# A minibinder against a bacterial DUF493 family protein

The surface this binder covers on its target, a bacterial DUF493 family protein, has a helical part and a sheet part. The helices present aromatic and aliphatic side chains alongside a lysine. The strands and their loops present serines, a tyrosine and several positive charges, as well as the leucine that ends the chain. The binder, 92 residues long, meets this surface mainly with three helices and the loop between helices 1 and 2.

Target sequence: MDAYVTFKNKLDEIHTWPSPYLFKFVIPSAKKGELLSLMPTGMVQERSSSNEKYVSISLTAQMDNSDEVVAVYKQVSKIEGIVTL

Starting binder sequence: SNPNEVDIPVEFRGRTYTVSVPRSWVGGDVERMRRLLQLFAKLVSPIDSSEEKDELKDVDEDLDSKIRRELRKEGIEPARFALFFMQAVNTQ

Structure prediction before any mutation:
């Protein structure tokens, strides 16, 4: 079974859609714009690391279903250096 | 338990979590997968800890590179790996 299908099924066990969903990533600071361009509209909180090389992005967005959530993760996974939280 | 998943105990921030991973990731070596999950727990433990007020710790780049290299050997995408870990942590 594809890992994204397994992950999607776990999301559906926890959430009743549509639902607010919290995305959380740590990325190199230079990649912040790229990350945000791939994210749905939502409320963003940002924290920089002590040496400013990394930023933590927390984005809460209204998601219509687990397929939309998985689609976001698939897109942002291409960002070099991304740590998914 | 789900027959398509393997439940693996992992120590993270002073607690034991059960991380359920796709069976295909294990390949008959549960202990290797547990060690890899434990390395990831070590990577993430200082990052954005709930015990840290507003300070984000820097990423351990050598550890991150090691984990990504090991995941590549297993054909596991790092982003997918992280999702299973963090889902367990965020729901238990």
């Amino acid at each position: 079974m594809d890992a994204y299908v397994t992950f999607k099924n776990k999301l559906d066990e926890i959430h009743t859609w549509p639902s607010p969903y919290l995305f959380k990533f740590v990325i190199p600071s230079a990649k912040k714009g790229e990350l945000l361009s791939l994210m749905p509209t939502g409320m963003v909180q940002e924290r920089s690391s002590s040496n400013e090389k990394y930023v933590s992005i927390s984005l809460t967005a209204q998601m219509d279903n687990s397929d939309e959530v998985v689609a976001v993760y698939k897109q942002v996974s291409k960002i070099e250096g991304i740590v998914t939280l | 338990s789900n027959p398509n998943e393997v439940d693996i105990p992992v120590e993270f921030r002073g607690r034991t979590y059960t991380v359920s991973v796709p069976r295909s990731w294990v390949g008959g070596d549960v202990e290797r997968m547990r060690r890899l999950l434990q390395l990831f727990a070590k990577l993430v433990s200082p990052i954005d800890s709930s015990e840290e007020k507003d300070e984000l710790k820097d990423v351990d780049e050598d550890l991150d590179s090691k984990i990504r290299r090991e995941l590549r050997k297993e054909g596991i995408e790092p982003a997918r790996f992280a999702l299973f870990f963090m889902q367990a942590v965020n729901t238990q």

Every structure and effect described here comes from a computational prediction of the interface, and none is measured. Each variant is made from, and compared with, the working design, meaning the best design so far. At first that is the starting sequence.

## Helix 3 and the loop

Binder Thr91, at the end of helix 3, rests against target Ile14. Does Thr91→Gly weaken or strengthen the association? It greatly weakens the predicted association, and the variant has no reliable placement on the target. Glycine offers Ile14 no side chain and tends to loosen a helix, either of which could be responsible.

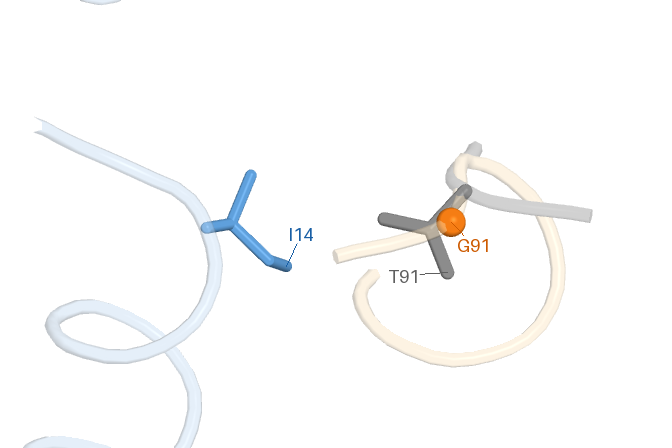
Thr91→Gly beside target Ile14, overlaid on the earlier design's pose, with the old side chain in gray, the new residue in orange and the target's residues in blue. The close-ups each come from a single predicted structure, whose polar contacts are dashed; the text counts only contacts that most of the models share.

Binder Phe84, also in helix 3, lies against Ala3 and Thr6 of the target's first helix. How does the Phe84→Leu variant bind compared with the working design? It is predicted to bind much more weakly, and its position is uncertain. Leucine is still hydrophobic, so the loss suggests that a flat ring suits this surface better than a branched chain.

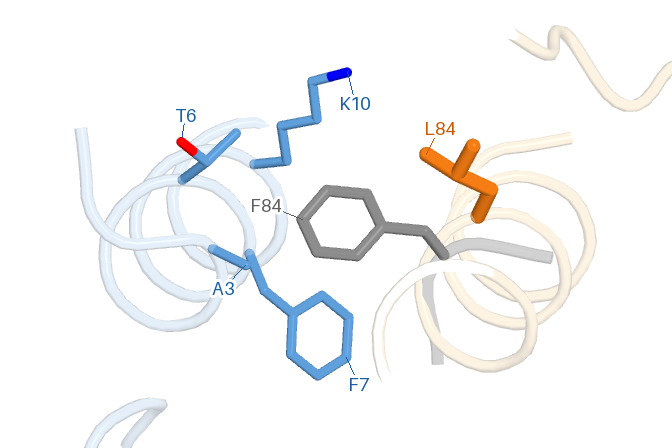
Phe84→Leu, with target Ala3, Thr6, Phe7 and Lys10.

In the binder's loop, Asp54 makes a hydrogen bond from its backbone to target Arg47. Would Asp54→Lys impair recognition of the target? Yes, modelled recognition suffers badly, and no dependable complex emerges. The substitution turns a negative charge into a positive one near an arginine, making repulsion a plausible cause.

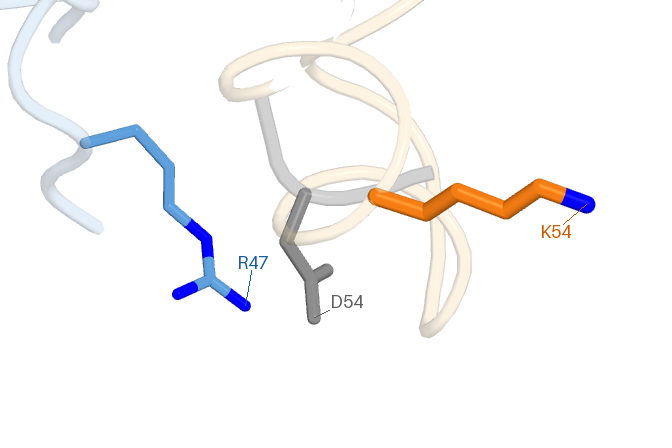
Asp54→Lys, with target Arg47.

Further along the loop, binder Leu56 nestles against target Ser48, Ser49, Val55 and Ser56. Is Leu56→Asn a gain-of-affinity substitution? No, predicted affinity falls sharply, and the new contacts cannot be assigned. Asparagine is close to leucine in size, but its polar amide is probably a poor replacement for a nonpolar group lying across the target's strands.

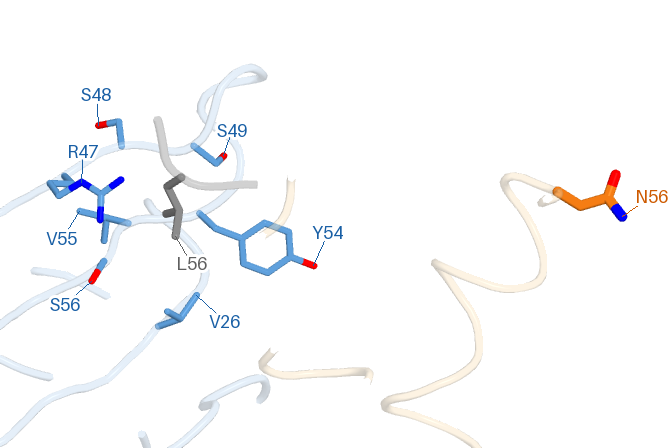
Leu56→Asn overlaid on the earlier pose, with target Val26, Arg47, Ser48, Ser49, Tyr54, Val55 and Ser56.

## The binder's nonpolar side chains

Phe40, in the binder's helix 1, only grazes target Thr84. Is Phe40→Leu a gain, a loss or neutral for binding? It is a large predicted loss, with no trustworthy arrangement of the two proteins. So slight a contact does not explain the result. The ring may instead support the binder's own fold.

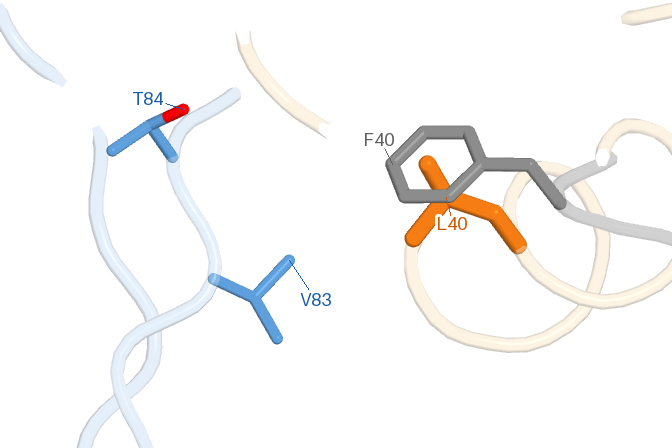
Phe40→Leu, with target Val83 and Thr84.

The working design still has Phe84 against target Ala3 and Thr6. How does Phe84→Lys affect the binder? The variant is expected to underperform the working design by a wide margin, and how it would sit is unclear. A flexible, charged chain probably cannot reproduce the ring's flat contact, and nearby target Lys10 may repel it.

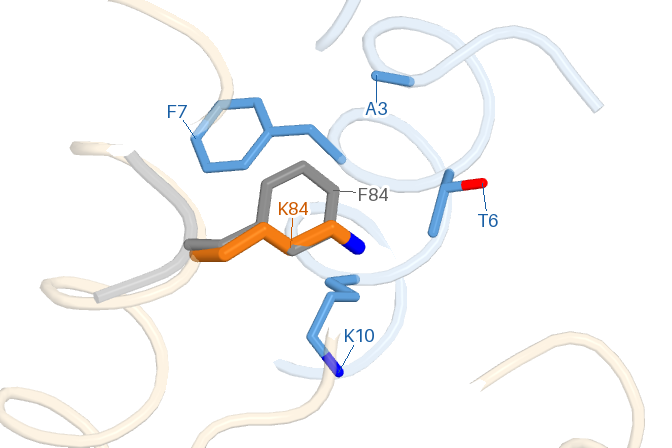
Phe84→Lys overlaid on the earlier pose, with target Ala3, Thr6, Phe7 and Lys10.

Binder Leu83, in helix 3, sits among three aromatic residues of the target: Tyr4, Phe7 and Tyr73. Does Leu83→Lys weaken or strengthen the association? It weakens the computed association severely, leaving no credible binding geometry. The likely cost is that of bringing a charge out of water and into a largely nonpolar pocket.

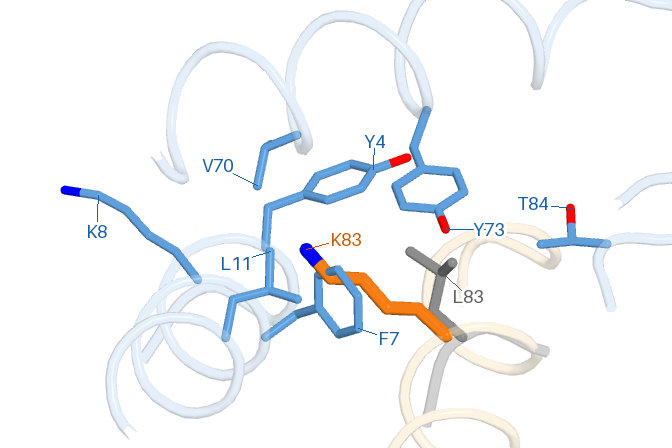
Leu83→Lys overlaid on the earlier pose, with target Tyr4, Phe7, Lys8, Leu11, Val70, Tyr73 and Thr84.

Leu83→Ala puts a methyl group where the binder's leucine meets those same rings. How does this variant bind compared with the working design? It binds far more weakly in the prediction and cannot be placed with confidence. Being nonpolar is apparently not enough, as alanine is probably too short to reach the rings.

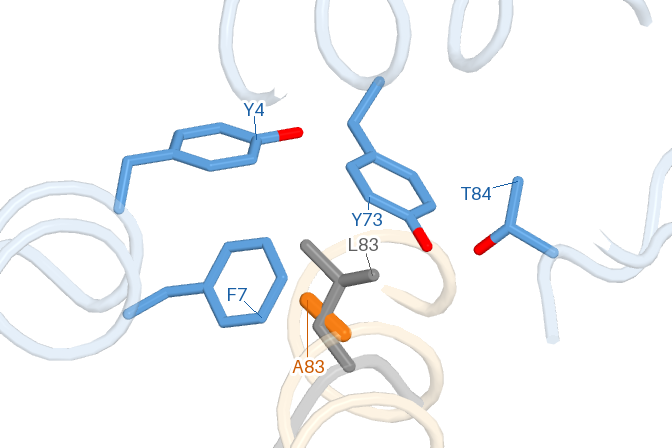
Leu83→Ala, with target Tyr4, Phe7, Tyr73 and Thr84.

Back in the loop, binder Leu56 covers target Val55 and the serines around it. Would Leu56→Glu impair recognition? Yes, predicted recognition is greatly impaired, and the bound arrangement is unresolved. Although target Arg47 is close, a negative charge does not appear to compensate for the leucine. Together with the asparagine variant, this points to a need for nonpolar packing here.

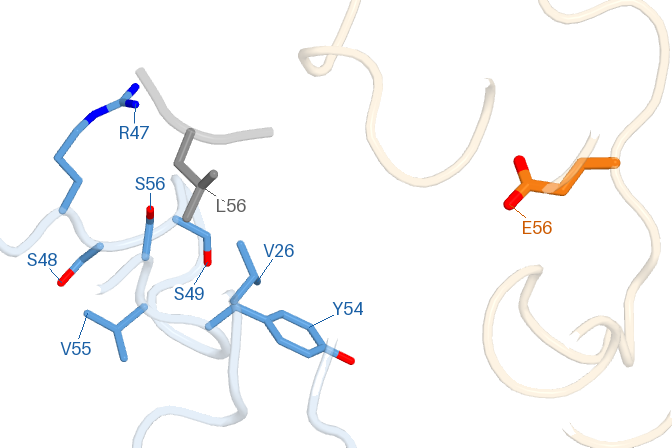
Leu56→Glu overlaid on the earlier pose, with target Val26, Arg47, Ser48, Ser49, Tyr54, Val55 and Ser56.

## Along helix 3

Binder Thr91 touches target Ile14 with a small, branched side chain bearing a hydroxyl. Is Thr91→Ile a gain-of-affinity substitution? No, computed affinity drops steeply, and no reliable complex is found. The contacts do not explain this, since two isoleucines might be expected to pack well. With glycine also disfavored, threonine's particular size or its hydroxyl may matter.

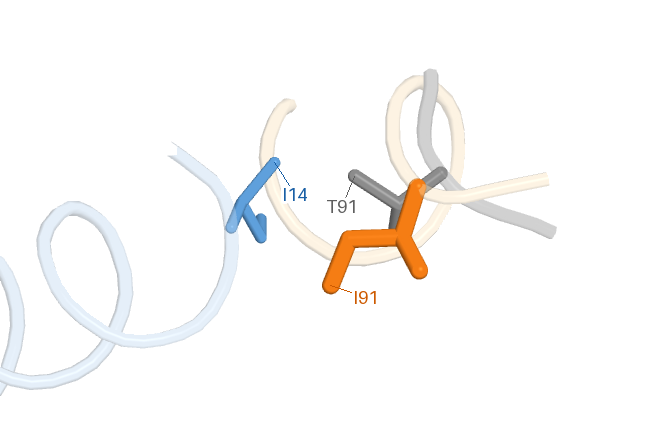
Thr91→Ile overlaid on the earlier pose, with target Ile14.

Leu83→Phe places a ring where the binder's leucine contacts target Tyr4, Phe7 and Tyr73. Is that a gain, a loss or neutral? It is a large loss in modelled binding, with the binder's position left in doubt. Phenylalanine may be too bulky or rigid for the space. Taken with lysine and alanine, it suggests a pocket that selects for size and shape as well as hydrophobicity.

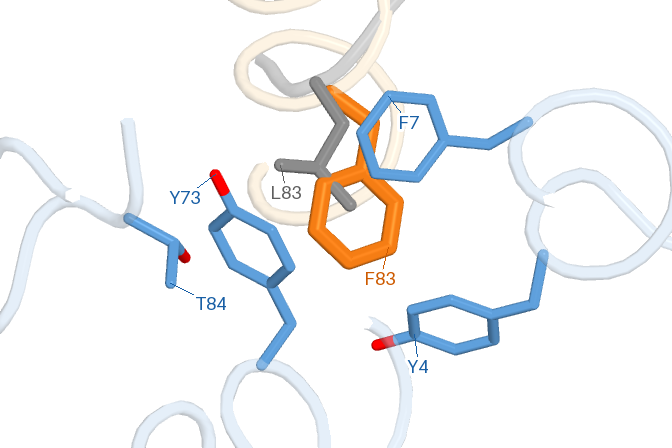
Leu83→Phe, with target Tyr4, Phe7, Tyr73 and Thr84.

One turn along the helix, binder Gln87 lies against target Phe7 and Lys10. How does Gln87→His affect the binder? The variant is predicted to outperform the working design, and His87 is carried forward. Histidine keeps both contacts and also reaches target Ile14. Its flat ring probably covers this stretch of helix better than flexible glutamine does, while remaining polar enough to sit beside a lysine.

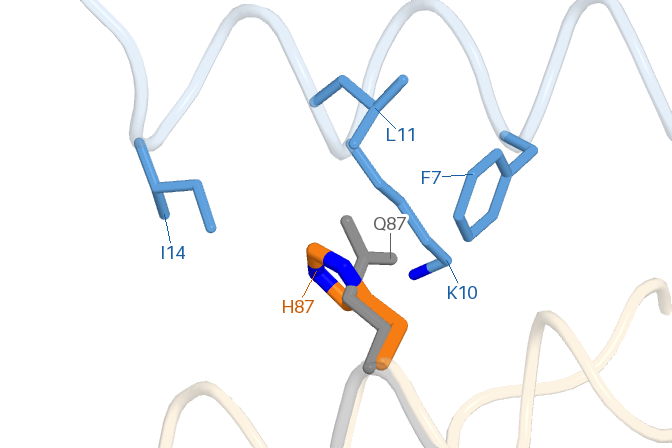
Gln87→His, with target Phe7, Lys10, Leu11 and Ile14.

Binder Asn90 makes only glancing contact with Leu85 at the end of the target chain. Does Asn90→Phe weaken or strengthen the association? It greatly weakens the predicted association and yields no convincing placement, so Asn90 stays. The old contact says little about why, though there may be no room for a large ring.

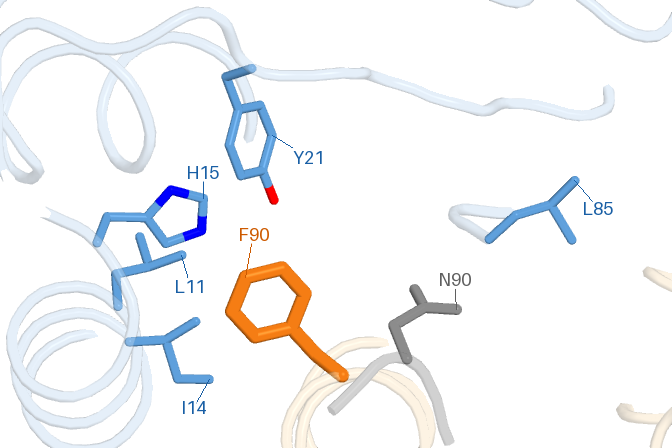
Asn90→Phe, with target Leu11, Ile14, His15, Tyr21 and Leu85.

## Around target Arg47 and Lys10

In the working design, which now carries His87, loop residue Asp54 just brushes target Arg47. How does the Asp54→Gly variant bind by comparison? It is predicted to bind much more tightly and becomes the working design.

The backbone of Gly54 hydrogen-bonds to target Arg47, and binder Leu56 gains a backbone-to-backbone hydrogen bond with target Ser50, although binder Ile47 loses contact with target Val26. Glycine allows backbone angles that other residues resist, which may let the loop settle against the target. Unlike the earlier lysine, it also brings no positive charge toward Arg47.

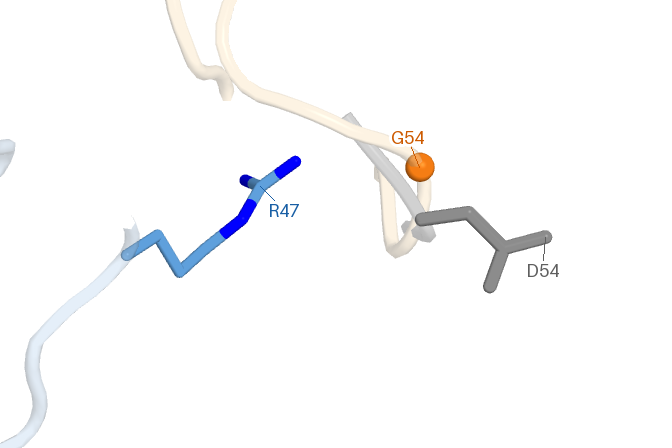
Asp54→Gly, with target Arg47.

Binder Phe84 now touches target Phe7 and Lys10 as well as Ala3 and Thr6. Would Phe84→His impair recognition? No, predicted recognition stays about level. With no clear gain, the working design keeps Phe84.

His84 contacts only target Thr6 and Lys10, and other contacts shift. Binder Arg80 trades its salt bridge with target Asp2 for packing and a hydrogen bond to the backbone at target Ala3, while binder Ile47 returns to target Val26. Binder Ala79 and His87 lose touch with target Ser77 and Phe7, respectively. A flat aromatic ring seems to be what matters at position 84, although leucine and lysine were tested in an earlier working design.

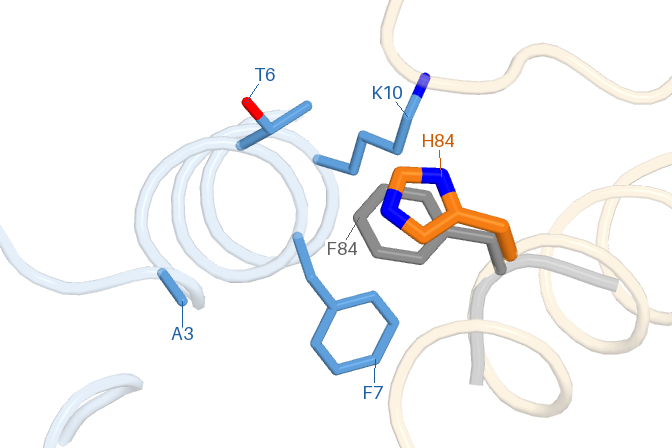
Phe84→His, with target Ala3, Thr6, Phe7 and Lys10.

Asp48, in helix 1 of the working design, forms a salt bridge with target Arg47. Is Asp48→Leu a gain-of-affinity substitution? Yes, predicted affinity improves, and Leu48 is carried forward.

The leucine lies against target Leu85. Binder Glu51 gains a salt bridge with target Lys24 and a hydrogen bond to target Ser56, and binder Leu83 now reaches target Thr84. The backbone bond between binder Leu56 and target Ser50 is lost. The benefit probably comes from adding nonpolar contact while Glu51 supplies the negative charge that this basic patch favors.

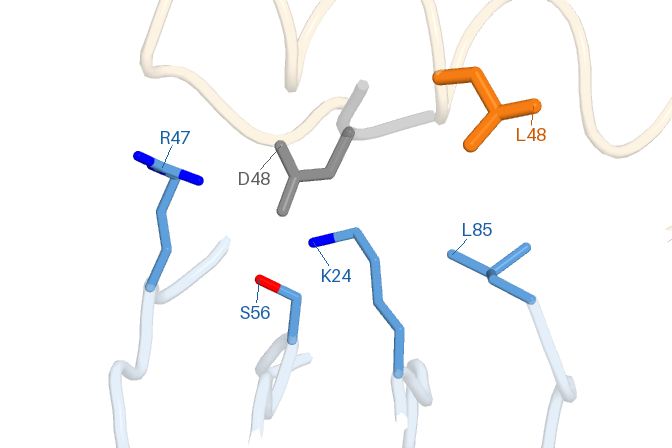
Asp48→Leu, with target Lys24, Arg47, Ser56 and Leu85.

Leu48→Ile moves the branch point of the binder side chain that now touches target Leu85. How does it affect the binder? The variant is expected to roughly match the working design, so Leu48 stays. Isoleucine makes no consistent contact with the target. This suggests that the earlier gain owes less to touching Leu85 than to replacing aspartate, which is a poor helix former and carries the same charge as nearby binder Glu51.

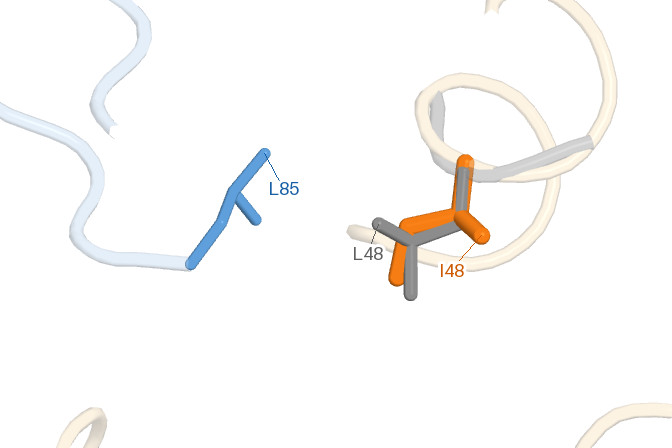
Leu48→Ile, with target Leu85.

## The whole interface

The best design of the series carries Asp48→Leu, Asp54→Gly and Gln87→His. It ranks far above the starting design, and its interface is predicted with confidence.

Final binder sequence: SNPNEVDIPVEFRGRTYTVSVPRSWVGGDVERMRRLLQLFAKLVSPILSSEEKGELKDVDEDLDSKIRRELRKEGIEPARFALFFMHAVNTQ

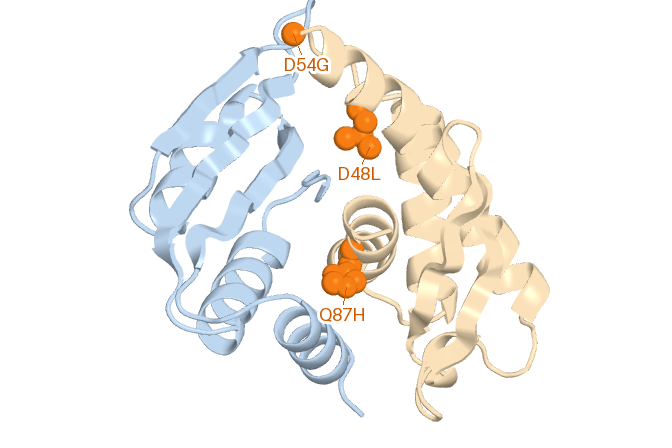
The final complex, with the target in pale blue, the binder in pale orange and the side chains that differ from the start as orange spheres.

On the target's helical side, the predictions favor a closely fitted helix 3. That means leucine at binder position 83 among target Tyr4, Phe7 and Tyr73, a phenylalanine or histidine ring at 84, histidine at 87 across target Phe7, Lys10 and Ile14, and threonine at 91.

On the sheet side, they favor glycine at binder position 54, leucine at 56, and leucine or isoleucine over aspartate at 48. In the final model, binder Glu51 pairs with target Lys24 and Arg47, binder Glu61 pairs with target Lys53, and binder Asp58 hydrogen-bonds to target Ser49 and Asn51, though no variant tests these acidic residues.

The predictions argue against lysine at binder positions 54, 83 or 84, polar replacements for Leu56, a smaller or bulkier residue at 83, loss of the ring at 84, and glycine or isoleucine at 91. They also favor keeping binder Phe40 and Asn90, where the substitutions tried are costly even though both residues scarcely reach the target.